Q: What surface of the target does the binder cover?

A: The target is a tetratricopeptide repeat protein from Leptospira, possibly one domain of it. The binder, a nanobody, covers several helices and an adjoining loop, where aromatic and aliphatic side chains mix with polar ones. All structures and binding effects here come from computation, not from experiment.

Q: These are the starting sequences, each numbered sequentially, with no antibody numbering scheme.

Target: MRKYILLIFLLTTNINSDSLKNREIYTSECSKRNMISCYNLGHMFLYGIDGEKDLINAQKYFTLACNSNIEDACFGLTQMSKDGLGPENDLYKYTDYLSKLCQKGDSNNCGKLGNIFYNGNLVPKDLSKAHEYFKKSCNGGNDLGCAKVKVIQIEINNQQ

Nanobody: EVQLVESGGGLVQAGGSLRLFCAASGFTVSLANMAWLRQAPGKRREWVALIFMDGRAFYADSVKDRFTISRDNAKNTVSLQMNSLKPEDTAIYFCARPFFDEVLLWGQGTQVTVSS

In silico complex, binder last:
Amino acid sequence: MRKYILLIFLLTTNINSDSLKNREIYTSECSKRNMISCYNLGHMFLYGIDGEKDLINAQKYFTLACNSNIEDACFGLTQMSKDGLGPENDLYKYTDYLSKLCQKGDSNNCGKLGNIFYNGNLVPKDLSKAHEYFKKSCNGGNDLGCAKVKVIQIEINNQQ
Amino acid sequence: EVQLVESGGGLVQAGGSLRLFCAASGFTVSLANMAWLRQAPGKRREWVALIFMDGRAFYADSVKDRFTISRDNAKNTVSLQMNSLKPEDTAIYFCARPFFDEVLLWGQGTQVTVSS
């Protein structure tokens, strides 16, 4: 405590010091709405960097970052849920993020979302959703999306 | 397409040094948090080093003061300098963008073998 007081005198509030714990720095930056710092703080809690592991706080800070459209935080929540380290409802955080971009007309993210539901590696396979998102990708001018629509329609027709 | 390609692994005697490289394509490494992970035979994959977008670097306790993570923005690469290597460092080393498509990140890796 006393060492940090002496360093704060030299640095004021805006300068990180080697003697300060990085969790304290990222907590302060996150509270000031730096959402990348919220994401970094989540990593520190997940991996136990500069403190003990804390999966509850990791999930909390990743959620703050994901709600502010930090893509990697949304993916992190989905991956934690898939690994049994977070709430089951977080499984779809990444696909929800991509869905918002797809709704805004980003045909490449529509195609990525189609692939995720088609492959079933990240979330359960869902051919109906894959078909829907590949159609949106195709209609947005993504030729790979158009090819995927045909492949999936054949697979759906074969399922009886 | 996002791709990470690891290189620079090999066989080295205990106490030696090795430098690993990770070439990234499909994204800019300075705009992501980047990591090195490793998997020893019969063990779970563990993180080794992490560099945040702001340039701060962090290390697992087992490699602190021996390993240094850095990035070269001009080459779009991340590297891991490994000094004072021990047989316990023997593993396949993987470059990663944390919480990005795990299939792309866990491709081949690069083998590091440290002999006694």

The starting design is the first reference, the design against which each round is compared. What happens with F to T at position 99, in CDR3?

A: The mutation is predicted to be tolerated, and the reference stays. Binder F99 lies against target H43, L46, F62, F75 and G76. Threonine keeps only G76 of these, but hydrogen-bonds to target Y39 and the D72 backbone, which may offset the lost packing.

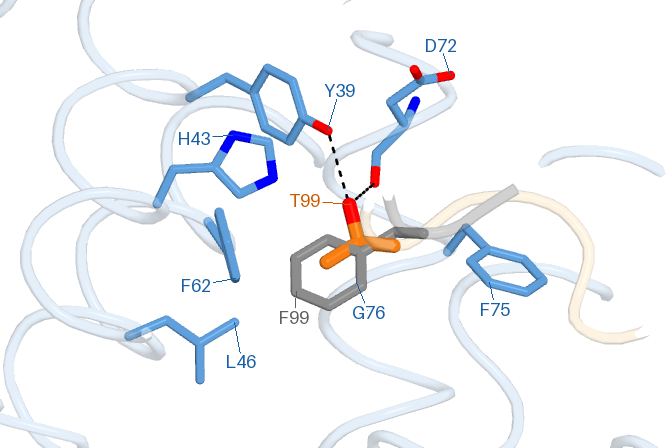
F to T at position 99 near target Y39, H43, D72 and F75, with the old side chain gray, the new one orange and target residues blue. Each close-up shows one of several predicted models, with close polar atoms joined by dashes; a bond that most other predictions lack is treated as absent in the text.

Q: And F to Y at position 58, in CDR2?

A: The predicted effect is neutral, so it is not kept. Either ring rests on target N22, M44 and I49, and the added hydroxyl finds no partner.

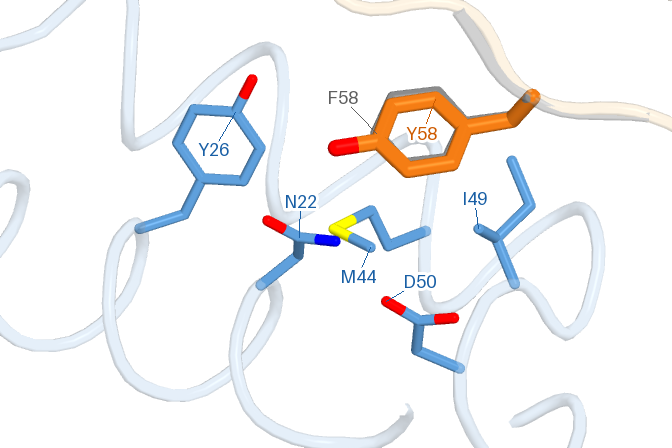
F to Y at position 58, with target N22, M44 and I49.

Q: What about D to S at position 54, in CDR2, with D to G at position 101, in CDR3?

A: The pair is predicted to bind far worse and is dropped. In the reference, binder D54 hydrogen-bonds to target Y26, while binder D101 only grazes target F75. The variant cannot be placed reliably, so its contacts are unknown and neither mutation can be singled out.

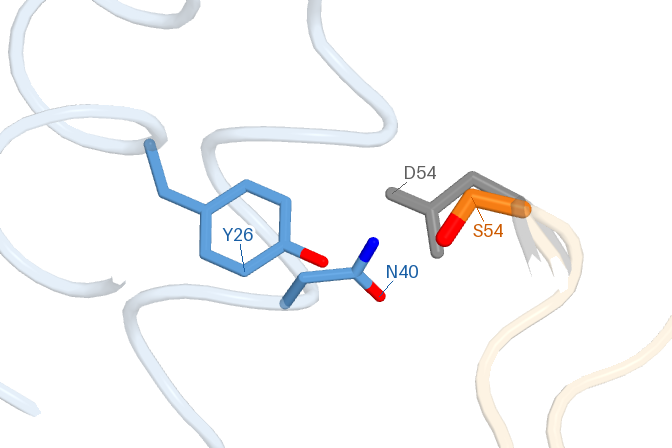
D to S at position 54, laid onto the reference pose, with target Y26 and N40.

Q: How does N to Q at position 33, in CDR1, fare with V to G at position 103, in CDR3?

A: Together they are computed to be unfavorable, and the reference stands. The longer glutamine keeps the hydrogen bond to target N40, adds one to H43 and leans on Y39 and H43. Binder position 103 goes from no stable contact to brushing target F75. These gains do not explain the decline.

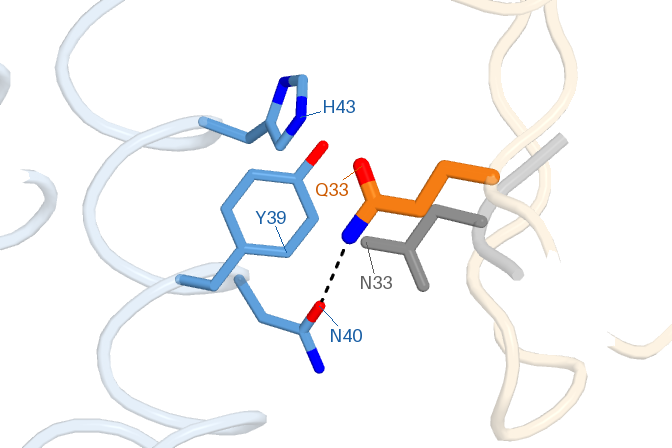
N to Q at position 33, with target Y39, N40 and H43.

Q: What does F to Y at position 52, in CDR2, do?

A: It is predicted to bind about as well, leaving the reference unchanged. Tyrosine preserves the packing against target Y26, N40, H43 and M44 and hydrogen-bonds to H43. The pose shifts, and the extra bond brings no net benefit.

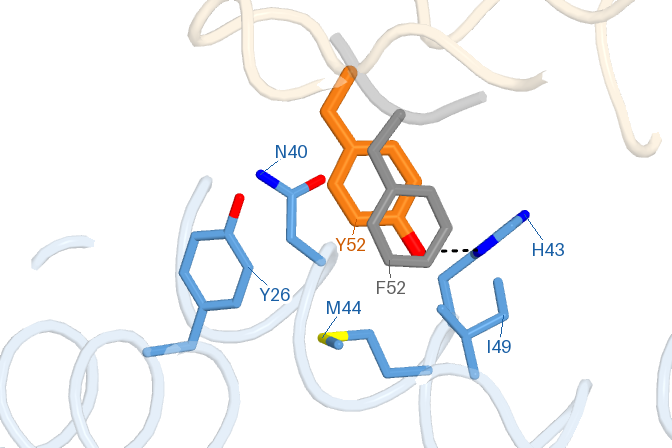
F to Y at position 52, with target Y26, N40, H43 and M44.

Q: And D to Q at position 54 with F to Y at position 99?

A: The predicted effect is negative, so both are discarded. Binder Q54 bonds to target N40 instead of Y26, and binder R56 stops packing against Y26. Binder Y99 retains target F75 and G76 but loses H43, L46 and F62, although binder N33 picks up H43. Losses at either site could be responsible.

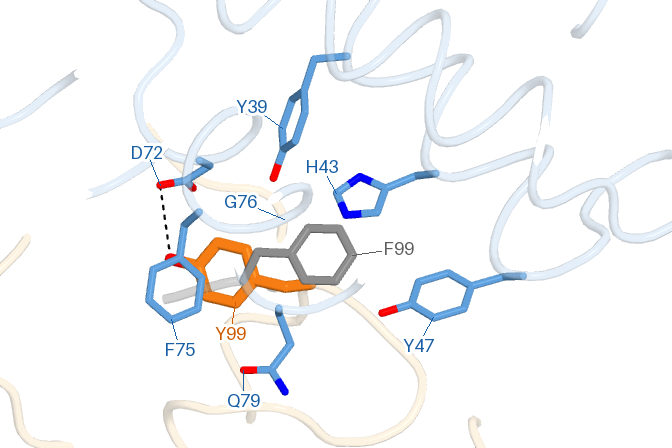
F to Y at position 99, with target H43, F75 and G76.

Q: What comes of R to L at position 97, in CDR3?

A: It is predicted to be severely damaging and is not kept. Binder R97 forms a salt bridge with target D72, which uncharged leucine cannot make. No reliable pose emerges, suggesting that the charge pair helps anchor the binder.

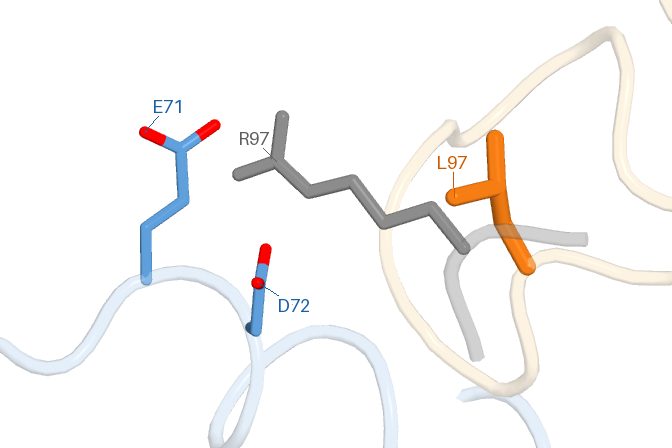
R to L at position 97, with target E71 and D72.

Q: What about R to Q at position 56, in CDR2, with V to G at position 103?

A: This pair is predicted to bind better and becomes the reference. Binder R56 packs against target Y26 and hydrogen-bonds to it, whereas glutamine only skims N22 and Y26. Neither residue at binder position 103 holds a stable contact. The contacts leave the gain unexplained, and the credit cannot be divided.

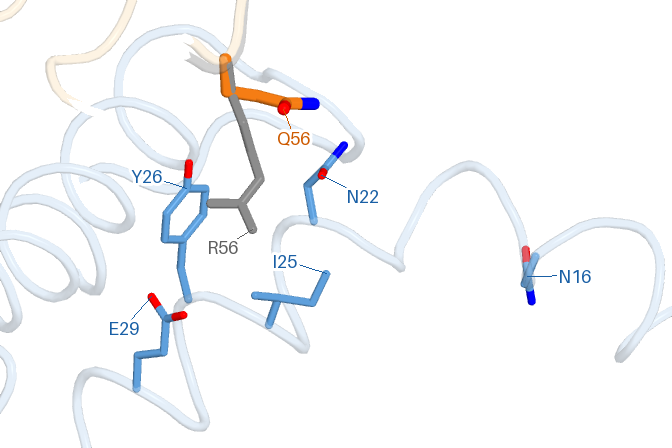
R to Q at position 56, with target N22 and Y26.

Q: How does F to M at position 100, in CDR3, compare?

A: It is computed to make little difference and is left out. Phenylalanine sits at the fringe of target D72 and F75. Flexible methionine settles against F75, apparently without adding much.

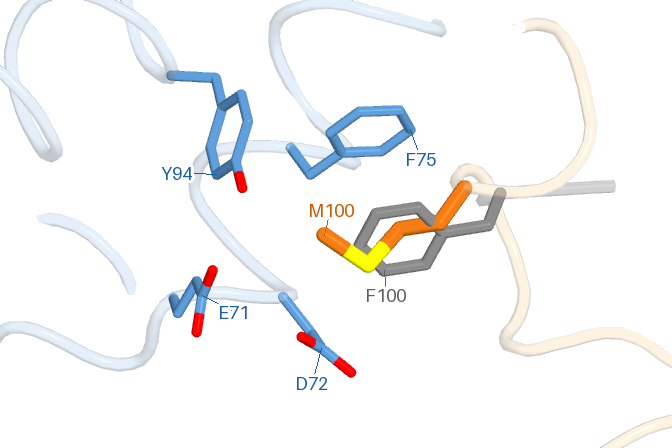
F to M at position 100, with target D72 and F75.

Q: And R to K at position 97?

A: Lysine is predicted to be tolerated, though the reference keeps arginine. The salt bridge to target D72 survives, and binder L104 gains contact with target F75. Set beside the leucine result, this suggests that the positive charge is what matters.

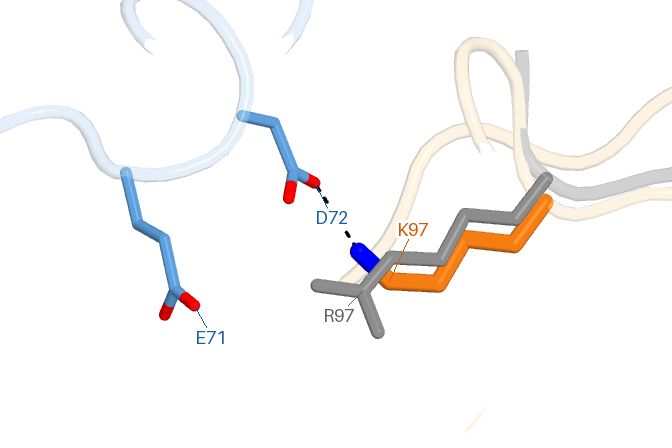
R to K at position 97, with target E71 and D72.

Q: What follows from E to T at position 102, in CDR3?

A: Predicted binding is about the same, so glutamate stays. The shorter threonine loses contact with target Q79, while binder L50 meets target Y47. The Q79 contact seems dispensable.

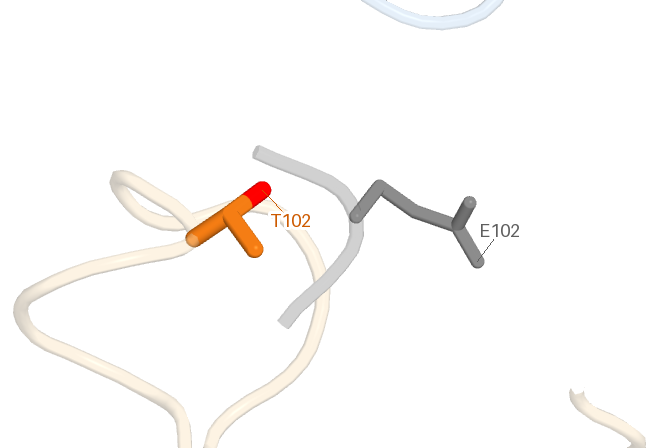
E to T at position 102, with the old binder laid onto the new pose and no target residue near enough to draw.

Q: What about N to S at position 33?

A: The variant is predicted to bind much worse and is set aside. In this reference, binder N33 rests on target Y39 and hydrogen-bonds to N40. Serine loses both, and in a shifted pose it contacts and bonds to target H43, while its backbone bonds to D72. It may be too short to hold the original arrangement.

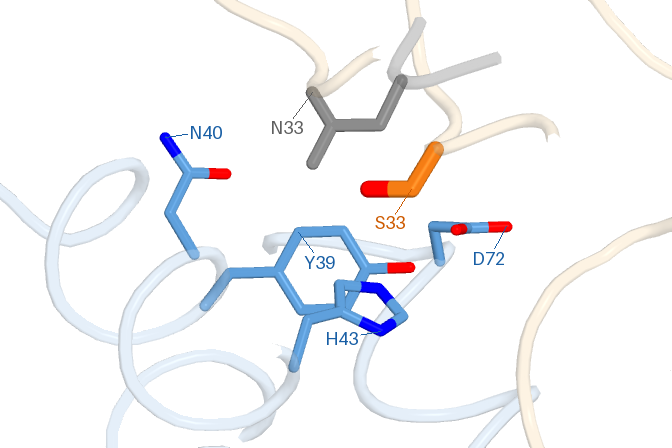
N to S at position 33, with target Y39, N40, H43 and D72.

Q: And D to R at position 101?

A: This is computed to be favorable and gives a new reference. Aspartate has no lasting contact here, but arginine lies against target F75, as suits a long, positive side chain beside an aromatic ring. The pose also shifts and binder L50 reaches target H43, so the benefit may be partly indirect.

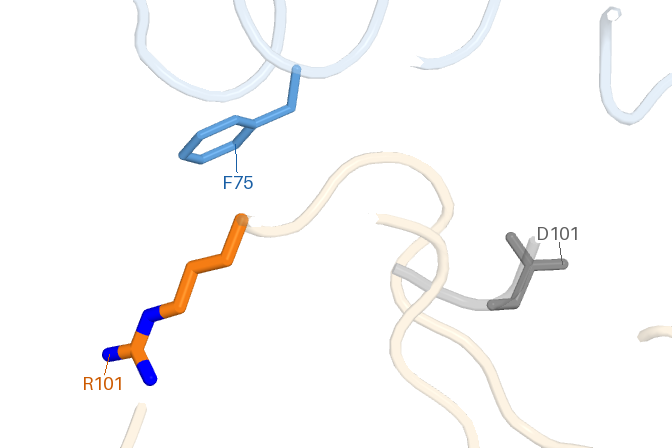
D to R at position 101 beside target F75, with the old binder laid onto the new pose.

Q: How does F to L at position 52 do with F to Y at position 58?

A: The combination is predicted to bind worse and is not adopted. Binder L52 keeps target Y26 and N40 but loses H43 and M44, and binder L50 also leaves H43. Binder Y58 holds target M44 and I49, trades N22 for L20 and bonds to the K21 backbone. Binder Q56 gains the same L20 and K21 contacts, and binder D54 forms a salt bridge with K21. Since tyrosine alone is neutral in an earlier reference, losing the ring at 52 is the likelier cause.

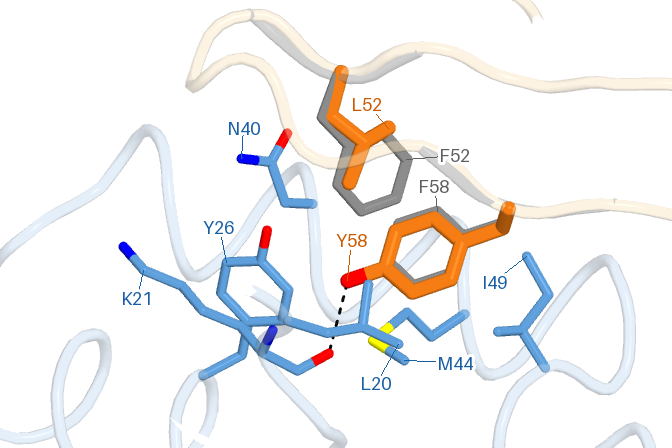
F to L at position 52 and F to Y at position 58 near target L20, K21, Y26 and M44, with the old binder laid onto the new pose.

Q: What happens with Q to K at position 56?

A: Lysine is predicted to be advantageous, and this variant becomes the reference. Glutamine hydrogen-bonds to target N22 in the preceding reference, while lysine only brushes N22 and Y26. Contacts do not account for the gain, nor does charge alone, since the starting arginine is also positive.

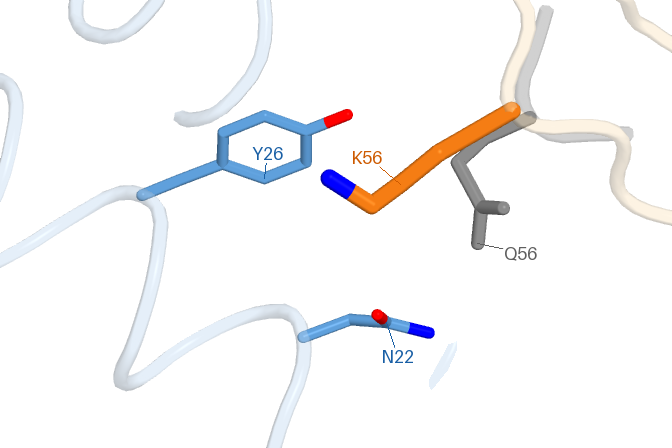
Q to K at position 56, with target N22 and Y26.

Q: Which design is best overall?

A: That lysine variant, which has a confidently modelled interface and is predicted to bind far better than the start. It carries R to K at position 56, D to R at position 101 and V to G at position 103.

Final sequence: EVQLVESGGGLVQAGGSLRLFCAASGFTVSLANMAWLRQAPGKRREWVALIFMDGKAFYADSVKDRFTISRDNAKNTVSLQMNSLKPEDTAIYFCARPFFREGLLWGQGTQVTVSS

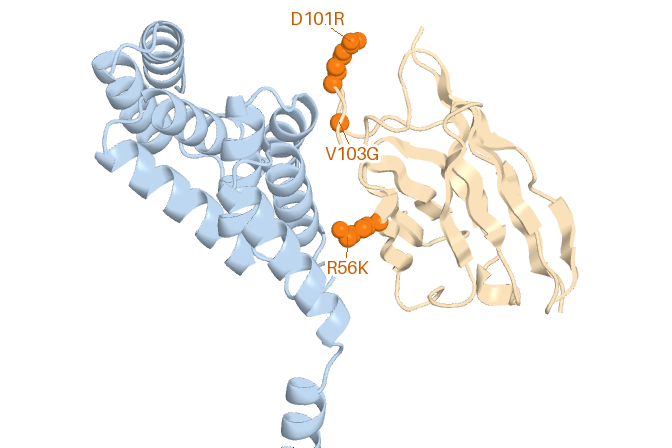
The final complex, with the target pale blue, the binder pale orange and side chains that differ from the start as orange spheres.

Q: What does this target want from a binder?

A: The predictions favor a positive residue at binder position 97 facing target D72, and asparagine at 33 by target Y39, N40 and H43. They favor aromatic rings at binder 52 and 58, spanning target Y26, H43, M44 and I49. Binder F99 covers the patch around target L46, F62 and F75, though threonine can substitute through hydrogen bonds. Arginine suits binder 101, beside target F75, and lysine suits 56 for unclear reasons.

The computed results argue against leucine at binder 97 and serine at 33. Evidence against replacing binder D54, which bonds to target Y26, or putting leucine at 52 comes only from paired mutations. Extra hydrogen bonds alone do not reliably improve predicted binding.